User: The target is an ABM domain-containing protein from Deinococcus.

Target sequence: MQVHYAEGKGEAARAALHAFLDALPGWPGFLGAELLLSPAQPELTLVASRWADEVPPVPVPDGVRAWVFQVQANR

Starting binder: GNKKLSKEEKKRLFDEYFPKLLAKAEEDPKKMRKLANEAVRKLDSGEISPDEFRVIFYALLFAYAVAMGSKGSPEYYTALFYERLIQ

Modelled complex:
Amino acid sequence: MQVHYAEGKGEAARAALHAFLDALPGWPGFLGAELLLSPAQPELTLVASRWADEVPPVPVPDGVRAWVFQVQANR
Amino acid sequence: GNKKLSKEEKKRLFDEYFPKLLAKAEEDPKKMRKLANEAVRKLDSGEISPDEFRVIFYALLFAYAVAMGSKGSPEYYTALFYERLIQ
Repeated sequence: MQVHYAEGKGEAARAALHAFLDALPGWPGFLGAELLLSPAQPELTLVASRWADEVPPVPVPDGVRAWVFQVQANR
Repeated sequence: GNKKLSKEEKKRLFDEYFPKLLAKAEEDPKKMRKLANEAVRKLDSGEISPDEFRVIFYALLFAYAVAMGSKGSPEYYTALFYERLIQ
């Protein structure tokens, strides 16, 4: 199981991440996702998604940073 | 700029973009990131409105998903947009 994080700053990135979130359920292995805002950094938007296997090669624009983590433990 | 689109306008815009983006994604999926960056630039410059951007970006991401081997068909993604995402 892997977790993908996509983070962007500003209104254009936020709009892109909303569409990105809504496109995720169509990909194989999708388990769920949340779009998150930061109270301490109000211009930041983060989409965190969970995947049964490897995260598929989803395209992100240059203003959006993305990371993948391998799940080692959960509760 | 700031013009909100009706549901019918959103459907028409999706129908205009999705087949074209699907064809481009099938020809060269490596260019889809370039297209995503172009859409963001157009939103930032005001060339397209936030509503237009959302529709175009759905069409782009769905086209890329189909081209990259999603189990969803083009018809599945069109129905998904019409029924659930067209706010």

Advisor: All structures and binding changes here are computational predictions, not measurements.

User: What does the binder replacement P50L do?

Advisor: It is predicted to strengthen binding, and this mutant becomes the running best. The starting binder cannot be placed reliably on the target, whereas L50, in helix 3, rests against target E11. Removing proline may also steady the helix.

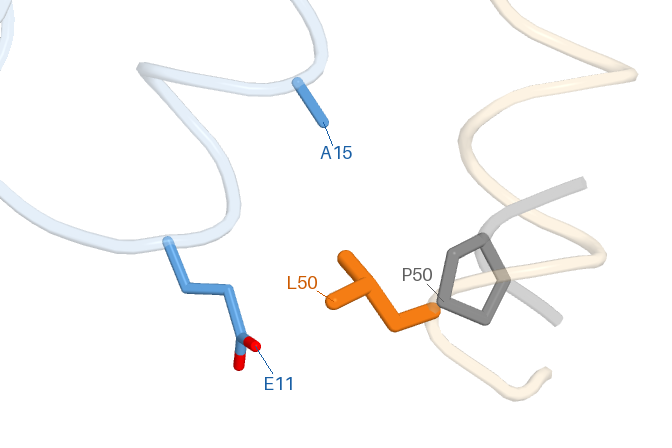
P50L near target E11 and A15, with the old side chain gray, the new one orange and target residues blue. Here and below, any dashes link polar atoms that lie close in one sampled model; the description keeps to bonds found in a majority of the models.

User: What about F53I, F57A, L61F and A65S together?

Advisor: They are predicted to weaken binding and are dropped. In helix 3, F53 and F57 cover a target patch including A12, A15, A16 and A19, which their smaller successors only graze. That loss may outweigh F61 reaching target P59 and P61 and S65 hydrogen-bonding to target W27.

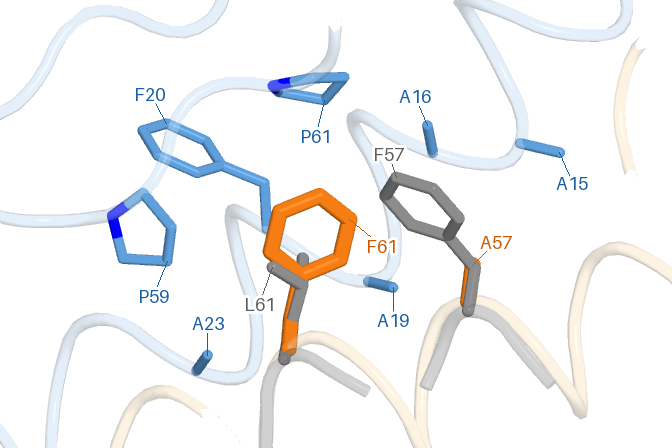
L61F and F57A beside target A16, A19, F20, P59 and P61.

User: And L61Y alone?

Advisor: This is predicted to strengthen binding greatly, so it joins the running best. Tyrosine keeps leucine's contacts with target A19 and F20, reaches target V58 and hydrogen-bonds to the backbone of target P59. The ring probably fills the space between the target's helix and loop more fully.

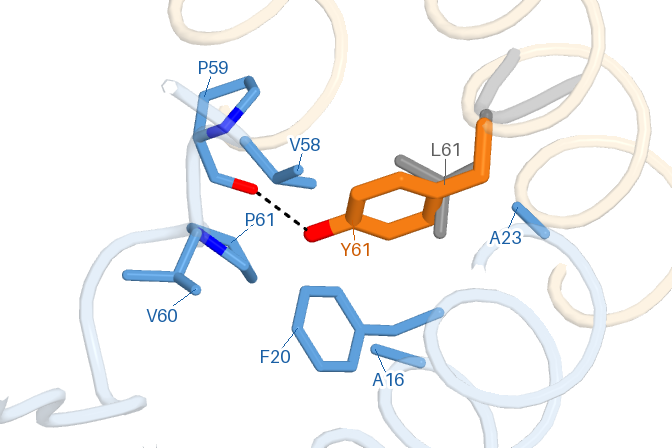
L61Y among target F20, V58, P59 and P61.

User: How does Y58L fare?

Advisor: Predicted binding weakens sharply, and Y58 stays. This helix 3 tyrosine lies against target A19 and D22 and hydrogen-bonds to the latter. Leucine touches target D22 and A23 but cannot form that bond. Binder L43 and F53 also lose target A12, suggesting a shifted fit.

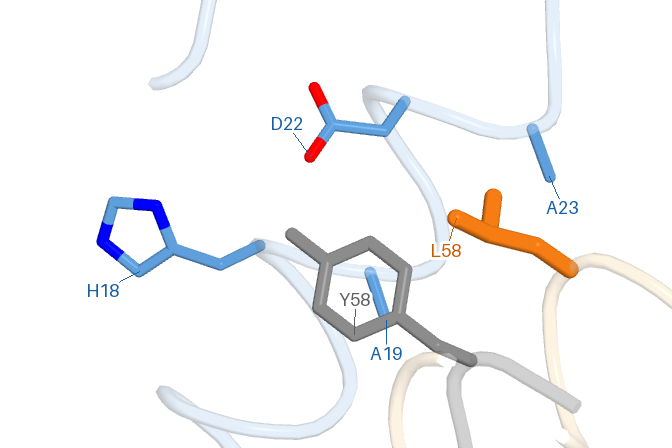
Y58L beside target A19, D22 and A23.

User: What happens with N37S, M68T, S70R and L80E?

Advisor: The mutant is predicted to bind far more weakly and is set aside. In helix 2, S37 keeps a hydrogen bond to target D62 but loses asparagine's packing and bond to the backbone there. Loop residue 70 loses its bond to target G26, T68 trades packing on target W27 for a hydrogen bond, and E80 makes no lasting contact. The blame cannot be divided from this mutant alone.

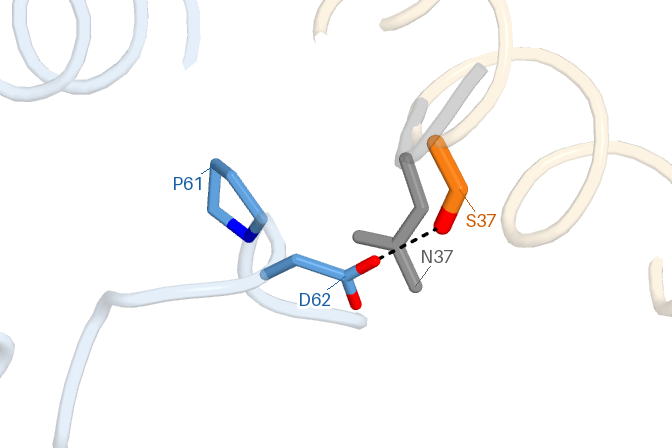
N37S beside target P61 and D62.

User: And Y58M, Y61L, A65L and M68I?

Advisor: Together they are predicted to weaken binding greatly, so none is kept. All four new side chains touch the target, but both tyrosine rings are gone, along with their hydrogen bonds to target D22 and P59. Binder S70 also loses its bond to target G26. Hydrophobic contact alone seems insufficient.

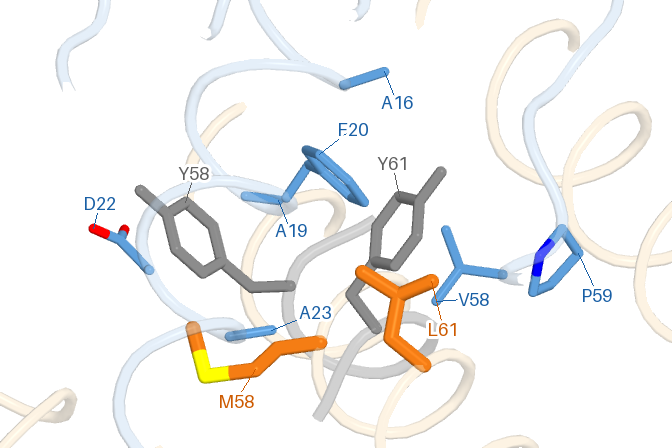
Y61L and Y58M near target A19, F20, D22 and P59.

User: What does F57A do by itself?

Advisor: It is predicted to weaken binding and is discarded. Phenylalanine spans target A16 and P61, while alanine merely brushes target A16 and A19. Binder Y61 also loses its hold on target V58 and P59, so bulk at binder position 57 may support that neighbor.

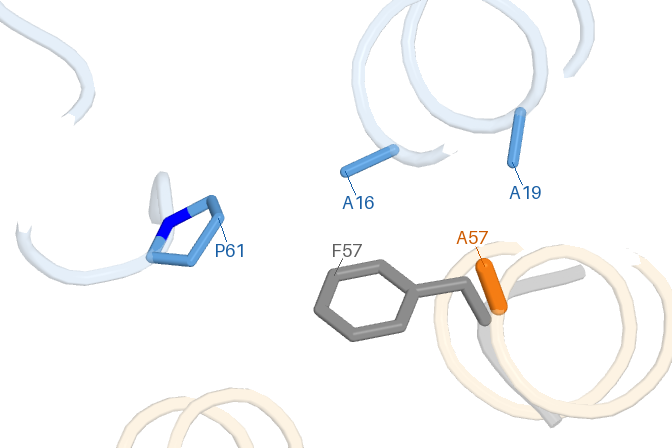
F57A facing target A16, A19 and P61.

User: What about R84E, in helix 4?

Advisor: Binding is predicted to strengthen, making this the running best. The contacts do not explain it: a salt bridge with target D22 gives way to two nearby negative charges, which would normally repel.

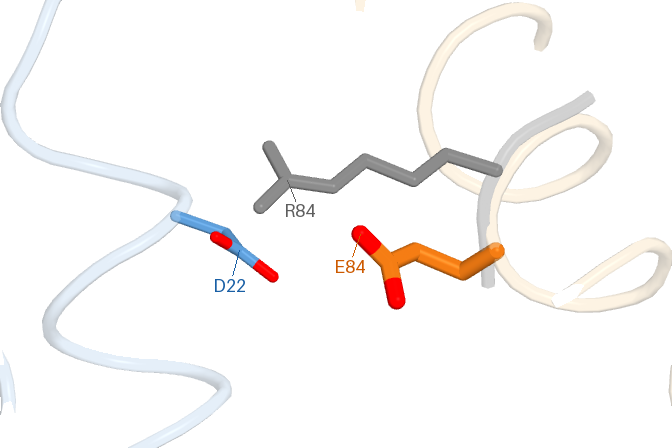
R84E beside target D22.

User: How about A36V, M68Y, S70F and E84K?

Advisor: Modelled binding is much weaker, and the running best stands. V36 packs against target P61, Y68 reaches target P57, and K84 forms a salt bridge with target D22. However, F70 moves onto target P28, and binder residues 70 and 71 both lose their hydrogen bonds to target G26. Disturbing that loop may cost more than the new contacts return.

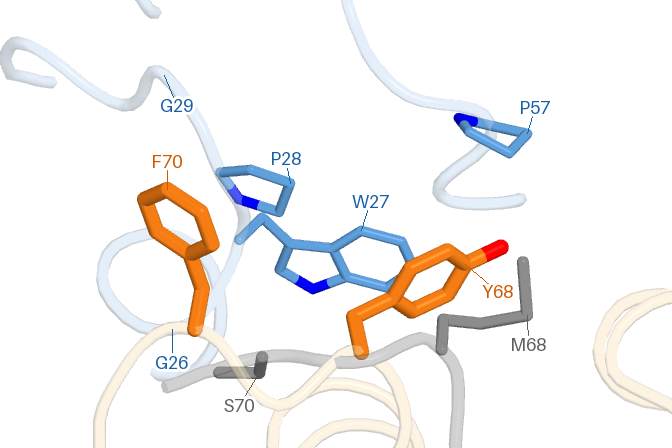
S70F and M68Y near target G26, W27, P28 and P57.

User: And R54T, F57M, G72R and E84R?

Advisor: This set is predicted to strengthen binding, and all four carry forward. M57 keeps contact with target A16 but not P61, T54 skims target A15 as arginine does, and loop residue R72 just reaches target G26. R84 regains its salt bridge with target D22, though the opposite replacement is favored on its own. No single change can take the credit.

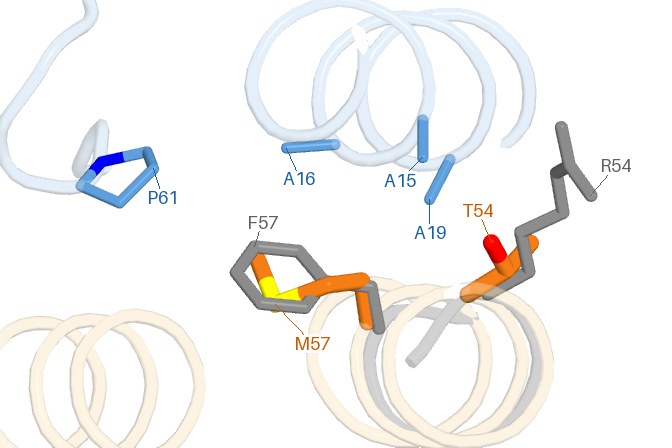
F57M and R54T near target A15, A16, A19 and P61.

User: What does Y58I do?

Advisor: It is predicted to weaken binding severely, so tyrosine remains. Isoleucine still touches target A19 but gives up both packing and hydrogen bonding with target D22. Its branched shape may also suit the helix poorly.

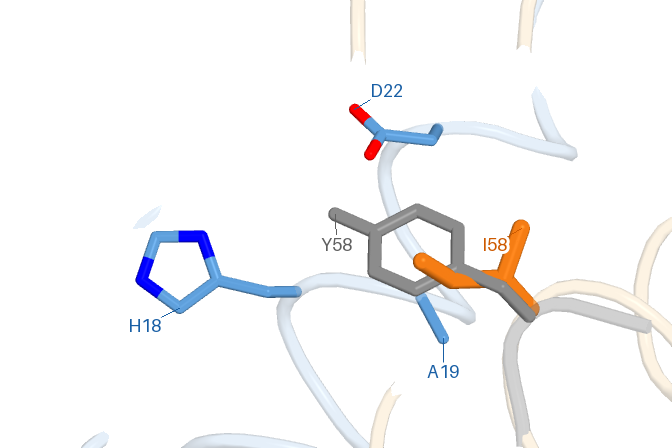
Y58I beside target H18, A19 and D22.

User: And N37S on its own?

Advisor: Weaker binding is predicted, and N37 stays. Serine again holds a hydrogen bond to target D62, but appears too short to pack against it or reach its backbone as asparagine does.

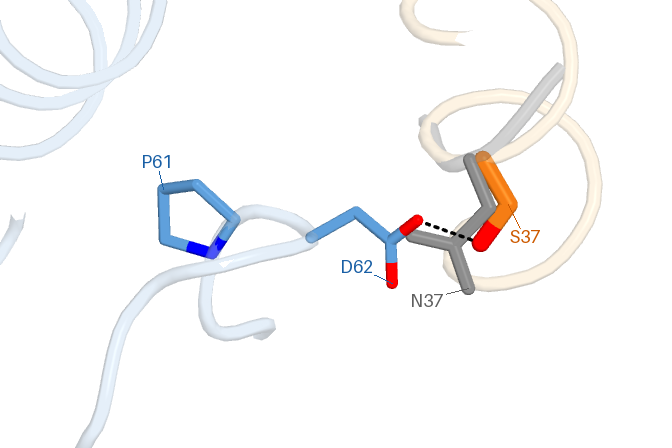
N37S next to target P61 and D62.

User: How does Y61M compare?

Advisor: It is predicted to weaken binding and is not adopted. Methionine preserves the contacts with target A19 and F20 but loses target V58 and the bond to target P59. A flexible chain seems to bridge the target's helix and loop less well than a ring.

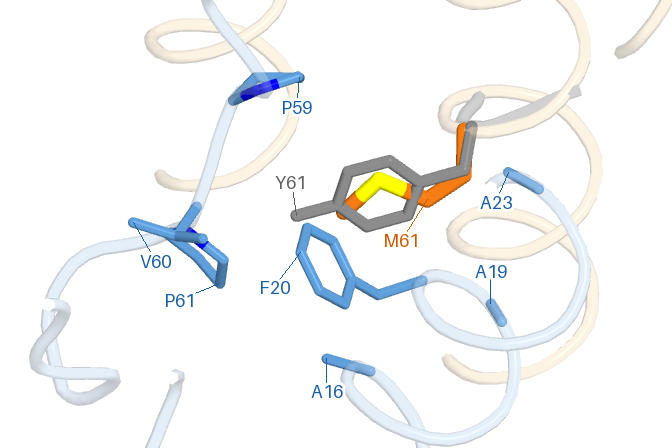
Y61M among target A19, F20, P59 and P61.

User: What about A65K?

Advisor: Predicted binding weakens, so helix 3 keeps its alanine. Lysine still touches target W27 and adds hydrogen bonds to the backbone of target A23 and P25. Yet binder S70 and K71 lose their bonds to target G26, suggesting that the long side chain displaces their loop.

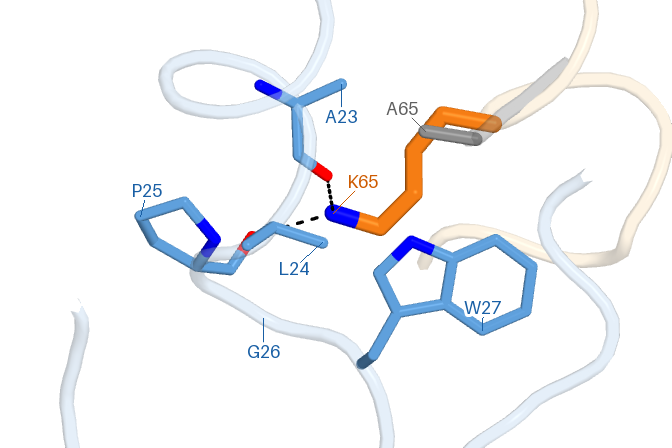
A65K near target A23, P25, G26 and W27.

User: And L43V, Y61F, S70G and L80K together?

Advisor: Predicted binding is about the same, and the running best is retained. F61 lacks tyrosine's hydrogen bond but nestles among target A16, A19, F20, P59 and P61, while G70 bonds to target G26 through its own backbone. V43 draws back from target A12, and K80 settles against target D22. The ring at binder position 61 may matter more than its hydroxyl, although the replacements could offset one another.

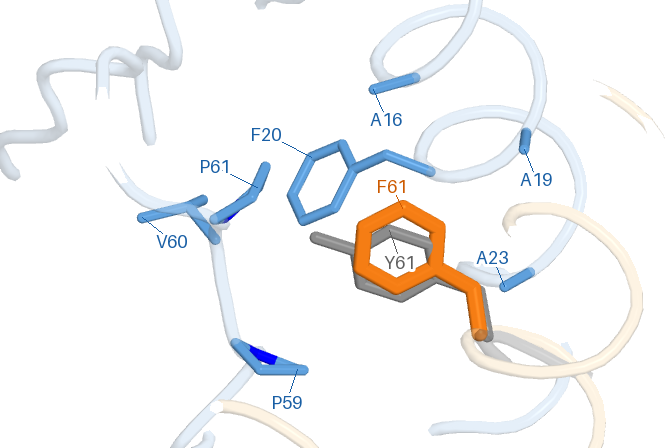
Y61F among target A16, A19, F20, P59 and P61.

User: What does I86N do?

Advisor: It leaves predicted binding essentially unchanged and is not kept. Neither side chain at this helix 4 position makes lasting contact with the target.

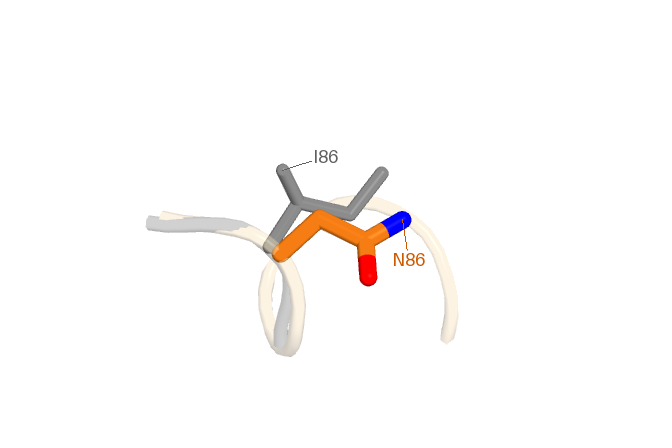
I86N, with no target residue near enough to draw.

User: And R33I?

Advisor: Binding is predicted to hold about level, and R33 stays. This helix 2 arginine touches target P59, hydrogen-bonds to the backbone of target V60 and forms a salt bridge with target D62. Isoleucine lies against target P59 and V60, and that packing may compensate for the lost polar contacts.

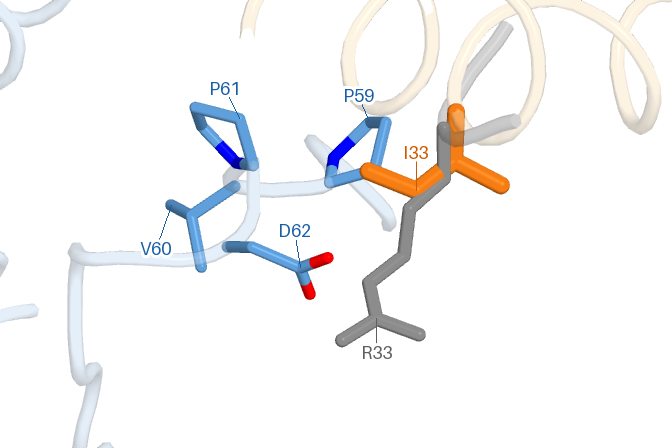
R33I alongside target P59, V60, P61 and D62.

User: How does N37R fare?

Advisor: It is predicted to weaken binding and is dropped. Arginine gains a salt bridge with target D62 but loses asparagine's bond to that backbone, while binder R33 lets go of target P59 and V60. Fit appears to matter more than charge here.

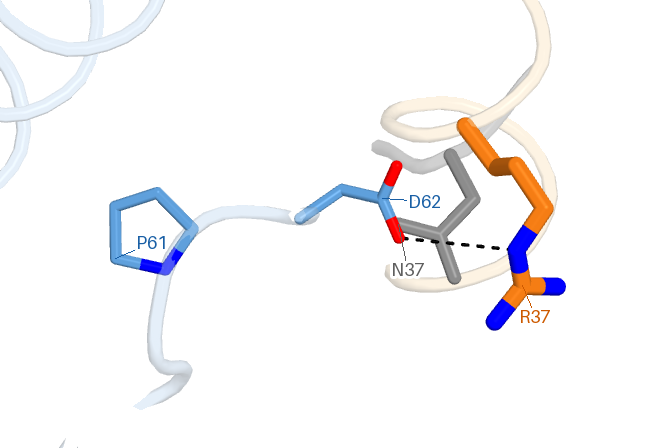
N37R near target P61 and D62.

User: What about Y58S?

Advisor: This replacement is predicted to weaken binding, so Y58 remains. Serine hardly reaches target A19 and loses target D22 altogether. The penalty is smaller than with leucine or isoleucine, so the missing hydrogen bond is probably only part of their cost.

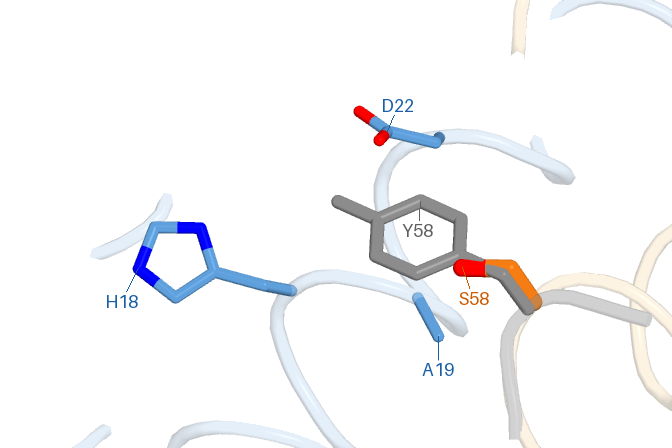
Y58S beside target H18, A19 and D22.

User: Which design is best overall?

Advisor: It carries P50L, R54T, F57M, L61Y and G72R, and is predicted to bind far more strongly than the start, with a confidently modelled interface.

Its sequence: GNKKLSKEEKKRLFDEYFPKLLAKAEEDPKKMRKLANEAVRKLDSGEISLDEFTVIMYALYFAYAVAMGSKRSPEYYTALFYERLIQ

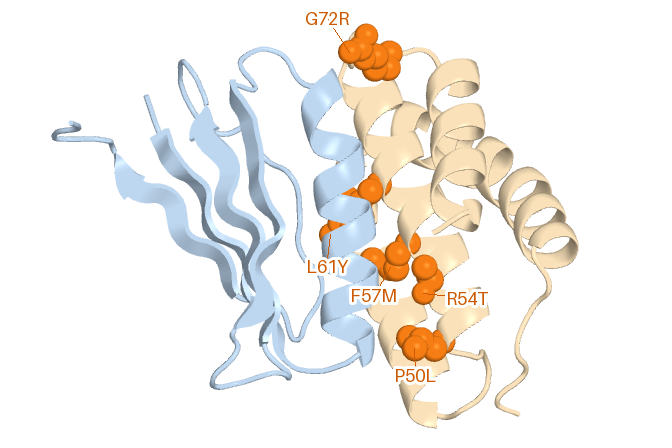
The whole complex, with the target pale blue, the binder pale orange and side chains that differ from the start as orange spheres.

User: What does this target want from a binder?

Advisor: The predictions favor large side chains along binder helix 3, covering the target's alanine-rich helix. The clearest preferences are tyrosine at 58, bonding to target D22, and an aromatic ring at 61, with tyrosine best supported, between target F20 and P59. Leucine is favored over proline at 50, and 57 suits a sizeable hydrophobic residue such as phenylalanine or methionine. Binder F53 and F62 extend the packing, while Y64, A65 and M68 meet target W27.

At the edges, the predictions favor asparagine at binder position 37 against target D62, and a small residue at 70 that lets the loop bond to target G26. They disfavor aliphatic residues at binder positions 58 and 61, serine at 58, alanine at 57, lysine at 65, and serine or arginine at 37. Positions 33 and 86 appear tolerant, and an added salt bridge is no reliable route to stronger predicted binding.